# Reading a Minibinder Interface, Mutation by Mutation

The target is Group-specific protein, or possibly one domain of it.

Target sequence: METQMRNYGIIDREGRHLLELEIDNEIKVMAIFSEIEDANRVLYKYDFDKQGFRVIELQPLEKKL

Starting minibinder: SPPKEVELSEAQQERFARYFRQAEDLLDLRGMNVPLVFSVTREVGGRERIDLIVVALRKNGEFVMRAFDVSGYSSSSEALAAVEREIRALAENQ

A model of the two together, with the target as the first chain:
């Protein structure tokens, strides 16, 4: 059984860019969730799902070959 | 190797604390232990680059903030991936 922490993000439909919000000029913010329920709450509360966004599990860097 | 951690000035720390509260309200994250990742960008040759990443979270009522100079990475995705390990470490040290 693996106990490694999992991270989740909200990603665009094409699977290329995590949701980022411009909080000020040249400054963007994204949230990284440890619980999928929290990611889903944000996704649906603000209708990001209707904009094509979805929750994904973020993979760590490639494991050693 | 990890990205190079840098010290933010007091004014920068206050600015990012305000950004954190603003983002927390915007995303309705009160009561959640969710790291927020701020990217400071600039345009170089028509392309957006990330120079600085500030990771902030509220842990047991305490505000924790770390900043990383990522201007040496060849791509924004590589810079974000490198800081992801630091984000995970911060979240795990609850």
């Amino acid at each position: 059984m693996e106990t490694q922490m999992r991270n989740y993000g909200i990603i665009d439909r094409e699977g290329r860019h995590l949701l980022e919000l411009e909080i000020d000029n040249e400054i963007k913010v994204m949230a990284i969730f440890s619980e999928i329920e929290d990611a889903n709450r944000v996704l649906y509360k603000y209708d990001f799902d209707k904009q094509g966004f979805r929750v994904i599990e973020l993979q760590p860097l490639e494991k050693k070959l | 190797s990890p990205p190079k951690e840098v010290e933010l000035s007091e004014a920068q720390q206050e600015r990012f604390a305000r950004y954190f509260r603003q983002a927390e309200d915007l995303l309705d994250l009160r009561g959640m232990n969710v790291p927020l990742v701020f990217s400071v960008t600039r345009e170089v040759g028509g392309r957006e680059r990330i120079d600085l990443i500030v990771v902030a979270l509220r842990k047991n009522g305490e505000f924790v903030m770390r900043a990383f100079d990522v201007s040496g990475y060849s791509s924004s995705s590589e810079a974000l991936a490198a800081v992801e390990r630091e984000i995970r470490a911060l979240a795990e040290n609850q």

Nothing here was tested at the bench: the structures, like every effect on binding, are computed by a model.

## Threonine in place of Val37, proline in place of Glu48, glycine in place of Ala81

In silico, threonine in place of Val37, proline in place of Glu48 and glycine in place of Ala81 should together lower affinity for the target, and by a wide margin. The starting design therefore stays the running best. In it, Val37 on the binder's first strand pairs backbone to backbone with the target's Met30 and rests its side chain there. Glu48, on the second strand, forms a salt bridge with the target's Lys28, while Ala81, on the second helix, only grazes Leu61. The model finds no reliable placement for the variant, so its new contacts cannot be read. Proline carries no charge, so losing the salt bridge may contribute, but the three mutations are not separated.

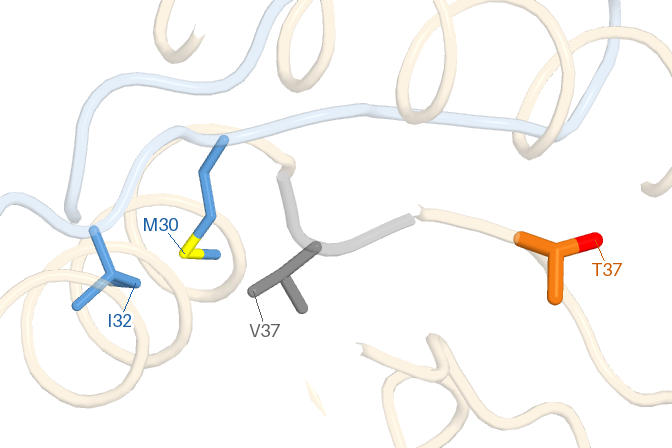
Threonine in place of Val37, laid onto the earlier design's pose, with the target's Met30 and Ile32; the old side chain is gray, the new one orange and the target's residues blue. In every panel, a dashed line is a polar contact in that particular model; the text follows the consensus of the predictions, so the two can differ.

## Proline in place of Ser39, arginine in place of Glu92

Under proline in place of Ser39 and arginine in place of Glu92, binding to the target is predicted to be far worse, and neither mutation is kept. In the running best, Ser39 sits on the first strand and shares a backbone-to-backbone hydrogen bond with the target's Lys28. Glu92, near the end of the second helix, lies against Met5. The variant's position on the target is too uncertain to show what replaces these contacts. Proline's ring ties up its own backbone and often suits a paired strand poorly, which may matter here, though arginine's reversed charge arrives at the same time.

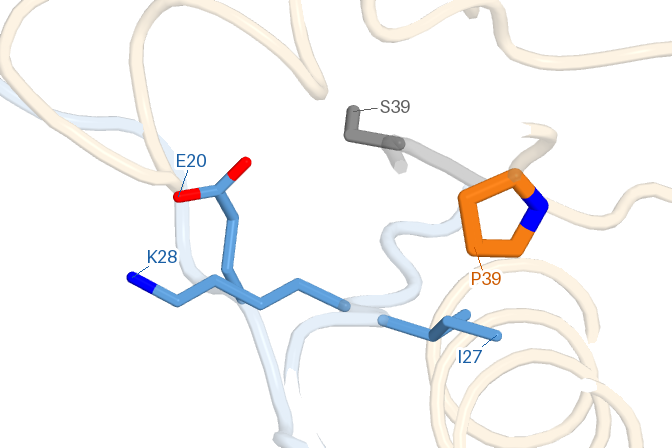
Proline in place of Ser39, laid onto the earlier design's pose, with the target's Glu20, Ile27 and Lys28.

## Isoleucine in place of Leu36, alanine in place of Val37

It would seem that isoleucine in place of Leu36 with alanine in place of Val37 leaves predicted affinity for the target much lower. The running best is unchanged. These neighbors lie mid-strand: Leu36 covers the target's Val29 and Ala31, and Val37 holds Met30 through both backbone and side chain. No trustworthy pose emerges for the variant. Alanine is smaller than valine and probably covers less of Met30. Isoleucine is as greasy as leucine, so its share of the loss is harder to judge.

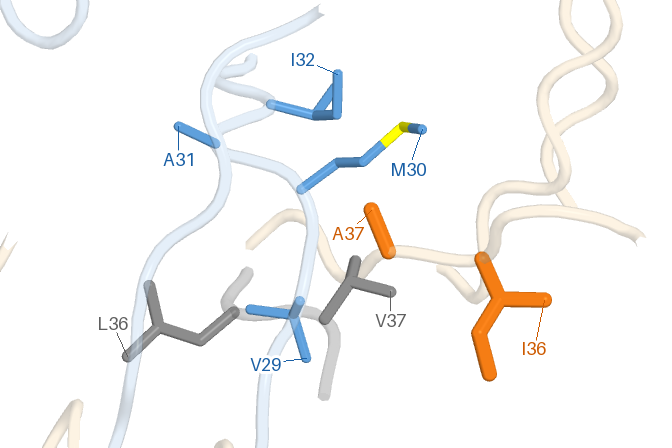
Alanine in place of Val37 and isoleucine in place of Leu36, with the target's Val29, Met30, Ala31 and Ile32.

## Aspartate in place of Tyr19, Leu27 and Glu92

In silico, aspartate in place of Tyr19, of Leu27 and of Glu92 should sharply lower affinity for the target, so all three mutations are dropped. On the binder's first helix, Tyr19 lies over the target's Ile23, Asp24 and Ile27 and hydrogen-bonds to Asp24, while Leu27 touches Leu21. Glu92 meets Met5 from the second helix. The model cannot place the variant with any assurance. A likely problem is charge: aspartate at position 19 would bring a negative group toward the target's own Asp24. The other two mutations may add to the loss.

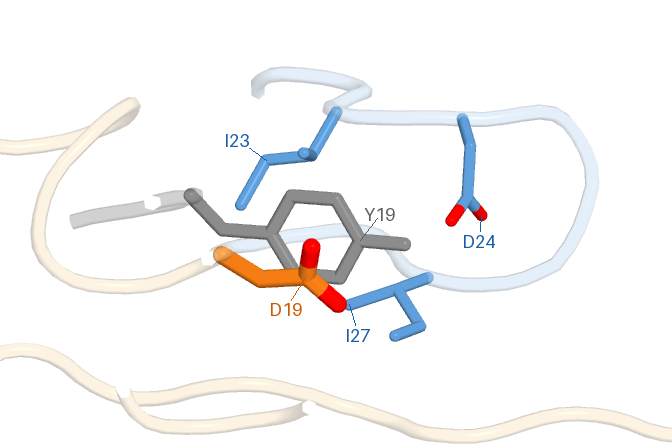
Aspartate in place of Tyr19, with the target's Ile23, Asp24 and Ile27.

## Serine in place of Asp28, arginine in place of Glu92

Under serine in place of Asp28 and arginine in place of Glu92, binding to the target is predicted to be far worse, and the running best stands. Asp28 sits in the loop after the first helix, where it forms a salt bridge with the target's Lys45 and also touches Tyr46. Glu92 again starts out against Met5. Where the variant would sit remains unclear. Serine is uncharged and cannot replace the salt bridge, a plausible cost, but the pair does not show how much belongs to arginine.

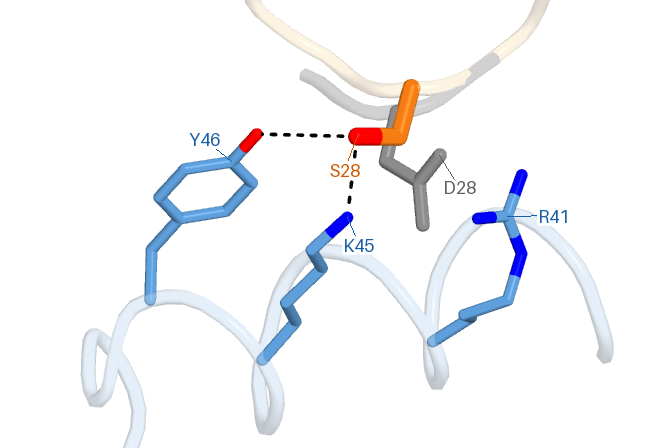
Serine in place of Asp28, with the target's Arg41, Lys45 and Tyr46.

## Methionine in place of Leu26, tyrosine in place of Pro35

It would seem that methionine in place of Leu26 with tyrosine in place of Pro35 leaves predicted affinity for the target far lower. Neither mutation goes forward. In the running best, Leu26 on the first helix uses its backbone to hydrogen-bond to the target's Tyr46, and Pro35 on the first strand pairs backbone to backbone with Ile32. The variant yields no dependable contacts to compare. Tyrosine is much bulkier than proline and may crowd the strand pairing, though the methionine cannot be ruled out as a cause.

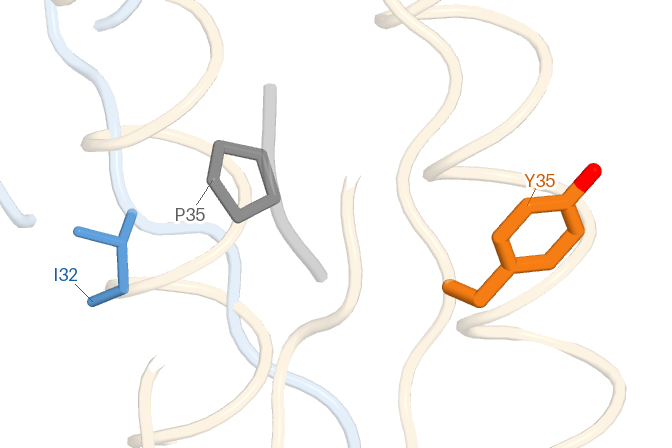
Tyrosine in place of Pro35, laid onto the earlier design's pose, with the target's Ile32.

## Leucine in place of Asp28

In silico, leucine in place of Asp28 should lower affinity for the target by a large margin, so aspartate remains in the running best. This mutation stands alone, which makes it more informative than the earlier serine pair. The aspartate's salt bridge with the target's Lys45 and its contact with Tyr46 are the interactions at stake, and the model offers no firm pose in their place. Leucine is greasy and uncharged, so it probably leaves Lys45 without a partner.

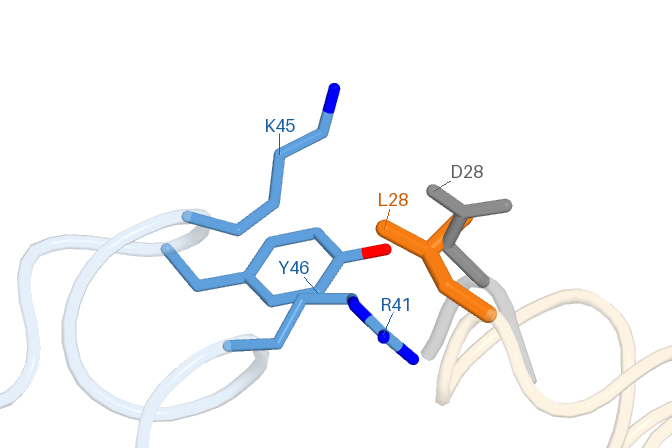
Leucine in place of Asp28, with the target's Arg41, Lys45 and Tyr46.

## Glycine in place of Pro35

Under glycine in place of Pro35, binding to the target is predicted to be far worse, and proline stays. Again a single mutation carries the whole effect. Pro35's recorded contact is the backbone pairing with the target's Ile32, which glycine could in principle also make, so the contacts alone do not explain the loss. The variant's placement is too doubtful to help. One possibility is that glycine, having no side chain, leaves too little greasy surface near Ile32.

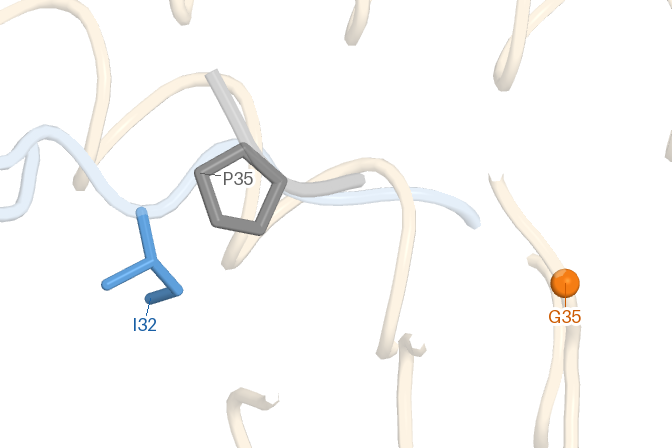
Glycine in place of Pro35, laid onto the earlier design's pose, with the target's Ile32.

## Glutamine in place of Pro35

It would seem that glutamine in place of Pro35 leaves predicted affinity for the target much lower, and the running best keeps its proline. The starting point is the same backbone pairing with the target's Ile32, and once more the model reaches no settled pose. Glutamine does supply a side chain, but a polar one, which is probably a poor match for greasy Ile32.

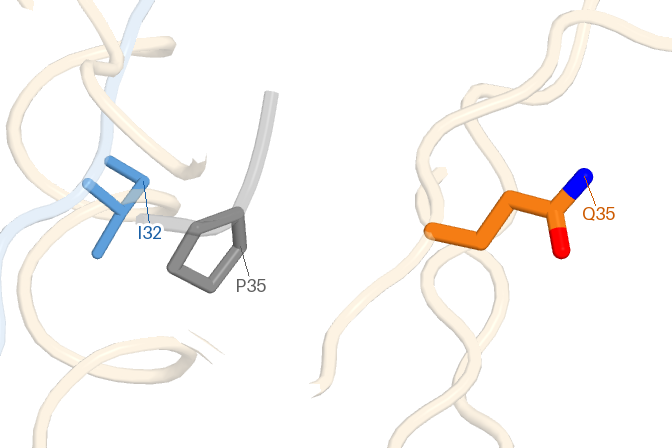
Glutamine in place of Pro35, laid onto the earlier design's pose, with the target's Ile32.

## Glutamate in place of Asp28, leucine in place of Val34, tyrosine in place of Leu36

In silico, glutamate in place of Asp28, leucine in place of Val34 and tyrosine in place of Leu36 should together greatly lower affinity for the target. None is carried forward. Asp28 bridges to the target's Lys45, Val34 lies against Ala31 and Phe33, and Leu36 covers Val29 and Ala31. The variant's contacts cannot be read with confidence. Glutamate keeps the negative charge, so charge loss is not the explanation here. Leucine and tyrosine are both larger than the residues they replace and may crowd the strand, but no single mutation can be blamed.

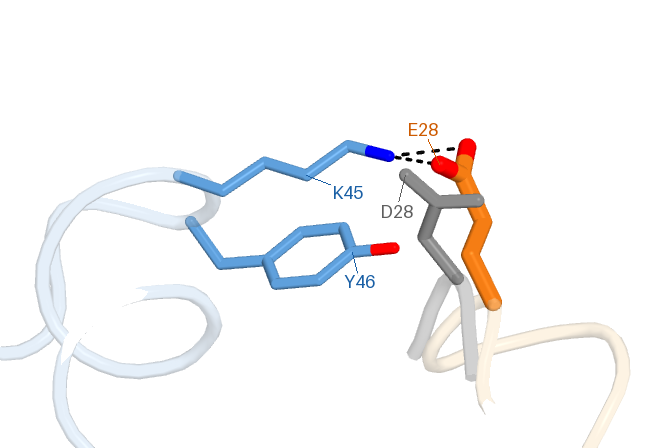
Glutamate in place of Asp28, with the target's Lys45 and Tyr46.

## Tryptophan in place of Phe38

Under tryptophan in place of Phe38, binding to the target is predicted to be far worse, so phenylalanine stays. Phe38, on the first strand, lies against the target's Ile27 and Val29. The model gives no clear picture of what tryptophan does instead. Both side chains are aromatic, so the likelier difficulty is size: tryptophan may be too large for the space phenylalanine fills.

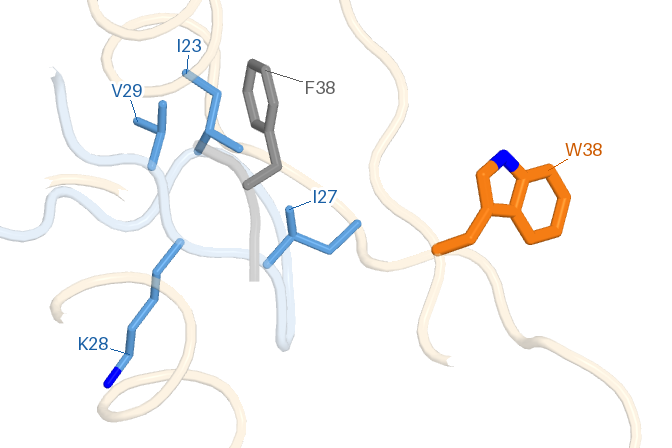
Tryptophan in place of Phe38, laid onto the earlier design's pose, with the target's Ile23, Ile27, Lys28 and Val29.

## Tryptophan in place of Ala81, glutamine in place of Ala91

It would seem that tryptophan in place of Ala81 with glutamine in place of Ala91 leaves predicted affinity for the target far higher. Both mutations are carried forward in a new running best. On the second helix, the two alanines had only marginal contact, with the target's Leu61 and Met5 respectively. Now Trp81 covers Leu58 and Leu65, while Gln91 touches Met5 and hydrogen-bonds to Asn7. Nearby, the side chain of Ser77 bonds to the backbone of Leu18, Leu80 reaches Leu18, and Met32 meets Phe33; Ile87 loses Ile32. Larger side chains probably fill space that alanine left open, but the two contributions are not separated.

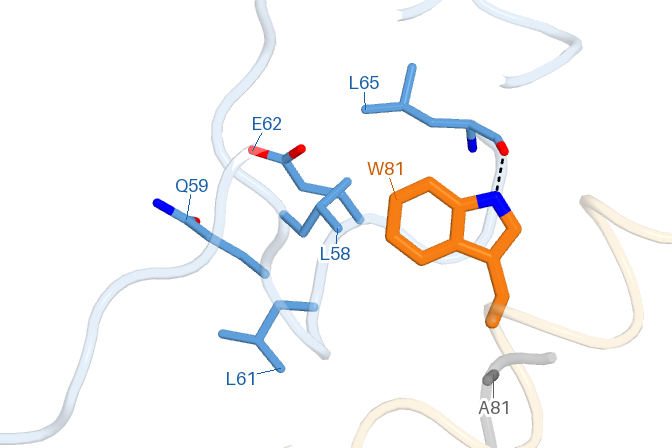
Tryptophan in place of Ala81, with the target's Leu58, Gln59, Leu61, Glu62 and Leu65.

## Valine in place of Ser39, leucine in place of Glu84, aspartate in place of Glu86

In silico, valine in place of Ser39, leucine in place of Glu84 and aspartate in place of Glu86 should together raise affinity for the target, and all three join the running best. Valine gives up serine's hydrogen bond to the target's Glu20 but keeps the backbone pairing with Lys28. On the second helix, Glu84 touched only Pro60, whereas Leu84 spreads over Asn7, Leu58, Gln59 and Pro60. Residue 86 has no steady contact before or after. Trp81 also gains Leu18 and a side-chain hydrogen bond to the backbone of Gln59, and Arg85 reaches Pro60. Greasy leucine plausibly suits Leu58 and Pro60 better than charged glutamate, though the gain belongs to the set.

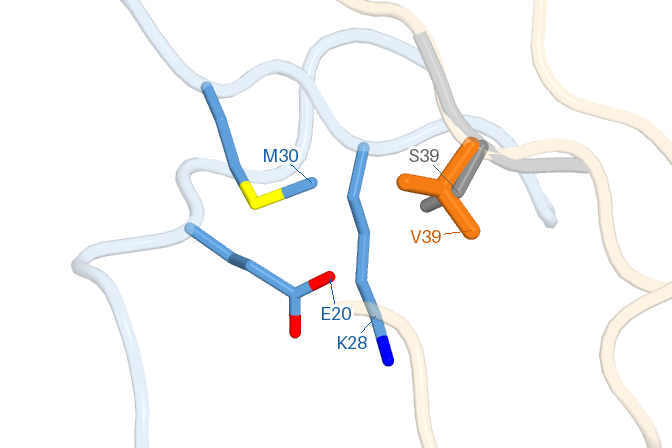
Valine in place of Ser39, with the target's Glu20, Lys28 and Met30.

## Valine in place of Pro35

Under valine in place of Pro35, binding to the target is predicted to be better, and valine enters the running best. The backbone pairing with the target's Ile32 survives, although the proline's side-chain contact there is no longer recorded. Elsewhere, Met32 gains Val42 and Trp81 gains Ile11, while Val34 loses Ala31. This mixed ledger does not fully explain the improvement. Valine is compact and greasy, unlike glycine, glutamine or tyrosine, and that may be what the position favors.

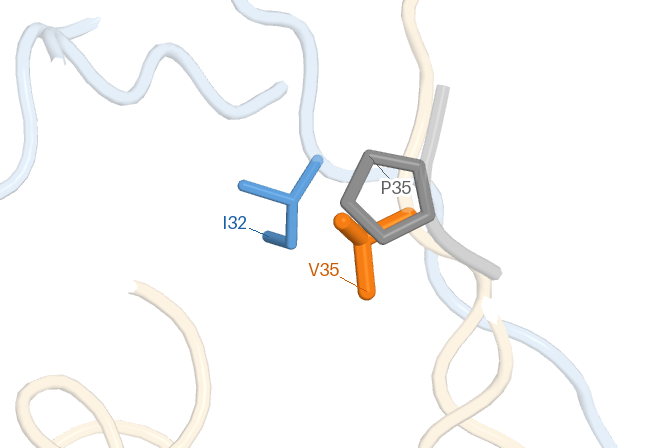
Valine in place of Pro35, with the target's Ile32.

## Leucine in place of Trp81, glutamine in place of Leu84

It would seem that leucine in place of Trp81 with glutamine in place of Leu84 leaves predicted affinity for the target far lower, so both mutations are rejected. In the running best, Trp81 covers the target's Ile11, Leu18, Leu58 and Leu61 and bonds to the backbone of Gln59, while Leu84 covers Asn7, Leu58, Gln59 and Pro60. In the variant, neither position keeps a steady contact and the whole pose shifts. Even the distant first helix suffers: Tyr19 loses Asp24 and Ala23 loses Val29. Leucine is smaller than tryptophan and glutamine more polar than leucine, so greasy cover is probably lost at both sites, in unknown shares.

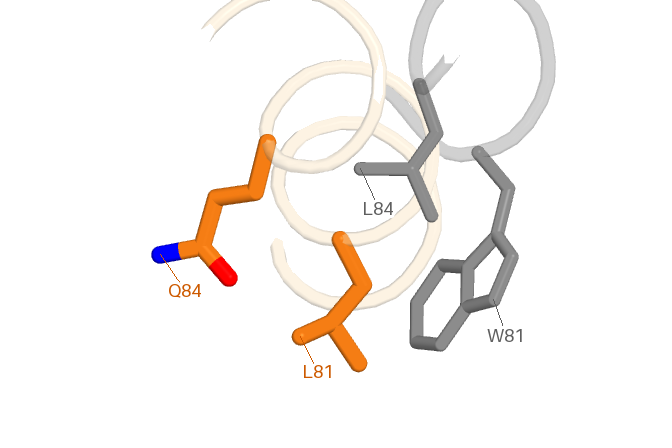
Leucine in place of Trp81 and glutamine in place of Leu84, with the old binder laid onto the new pose and no target residue close enough to be drawn.

## Leucine in place of Glu92

In silico, leucine in place of Glu92 should not noticeably alter affinity for the target, and the running best keeps its glutamate. Glu92 has no steady contact in this design, while Leu92 lies against the target's Met5. That greasy match looks reasonable, yet it brings no predicted gain, perhaps because Gln91 already touches Met5.

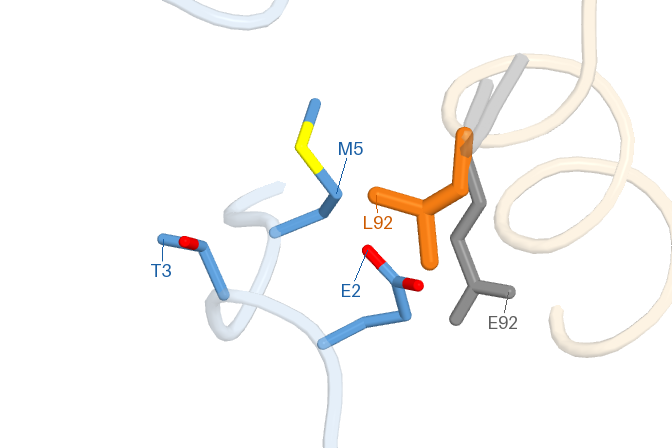
Leucine in place of Glu92, with the target's Glu2, Thr3 and Met5.

## The final design

The overall best is the variant that took valine at position 35, and it is predicted to bind far better than the starting design.

Final minibinder: SPPKEVELSEAQQERFARYFRQAEDLLDLRGMNVVLVFVVTREVGGRERIDLIVVALRKNGEFVMRAFDVSGYSSSSEALWAVLRDIRALQENQ

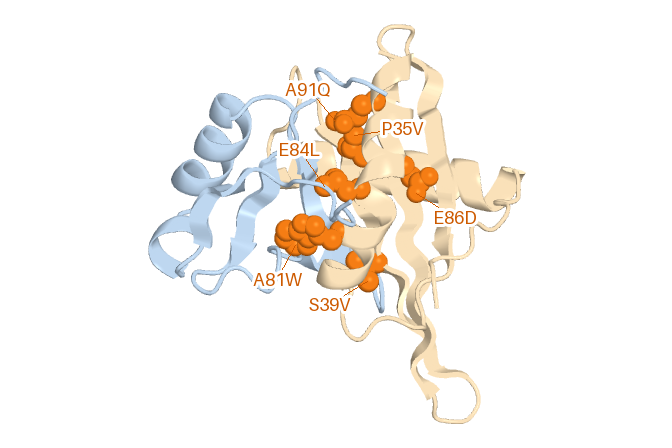
The whole final complex, with the target pale blue, the binder pale orange and the side chains that differ from the start as orange spheres.

## What this target wants from a binder

The predictions favor a binder that pairs its first strand with the target's strand from Lys28 to Ile32 and lays greasy side chains alongside. Position 35 gives the clearest lesson: compact, greasy valine is preferred to proline, while glycine and glutamine, each tried alone, are strongly disfavored. Phe38 is best left as it is, since tryptophan alone costs a great deal. Leu36 and Val37 also look worth keeping, but their replacements were only tried in company. At position 39, valine is acceptable within a successful set, and proline appears only in a failing pair.

In the loop, Asp28 should face the target's Lys45. Leucine alone is strongly disfavored, serine fails alongside another mutation, and glutamate remains unresolved because it was never tried alone.

The second helix should cover the target's Leu18 and its loop from Leu58 to Leu61. Large, aromatic tryptophan at 81 and greasy leucine at 84 are favored, though each arrived with partners and they were removed together. Gln91, which reaches Met5 and Asn7, shares its credit with Trp81. Position 92 matters less: leucine there changes little, and arginine and aspartate were tested only in combinations.

What to avoid, then, is an uncharged residue opposite Lys45, a polar or missing side chain at position 35, extra bulk at position 38, and small or polar residues where the second helix meets greasy surface.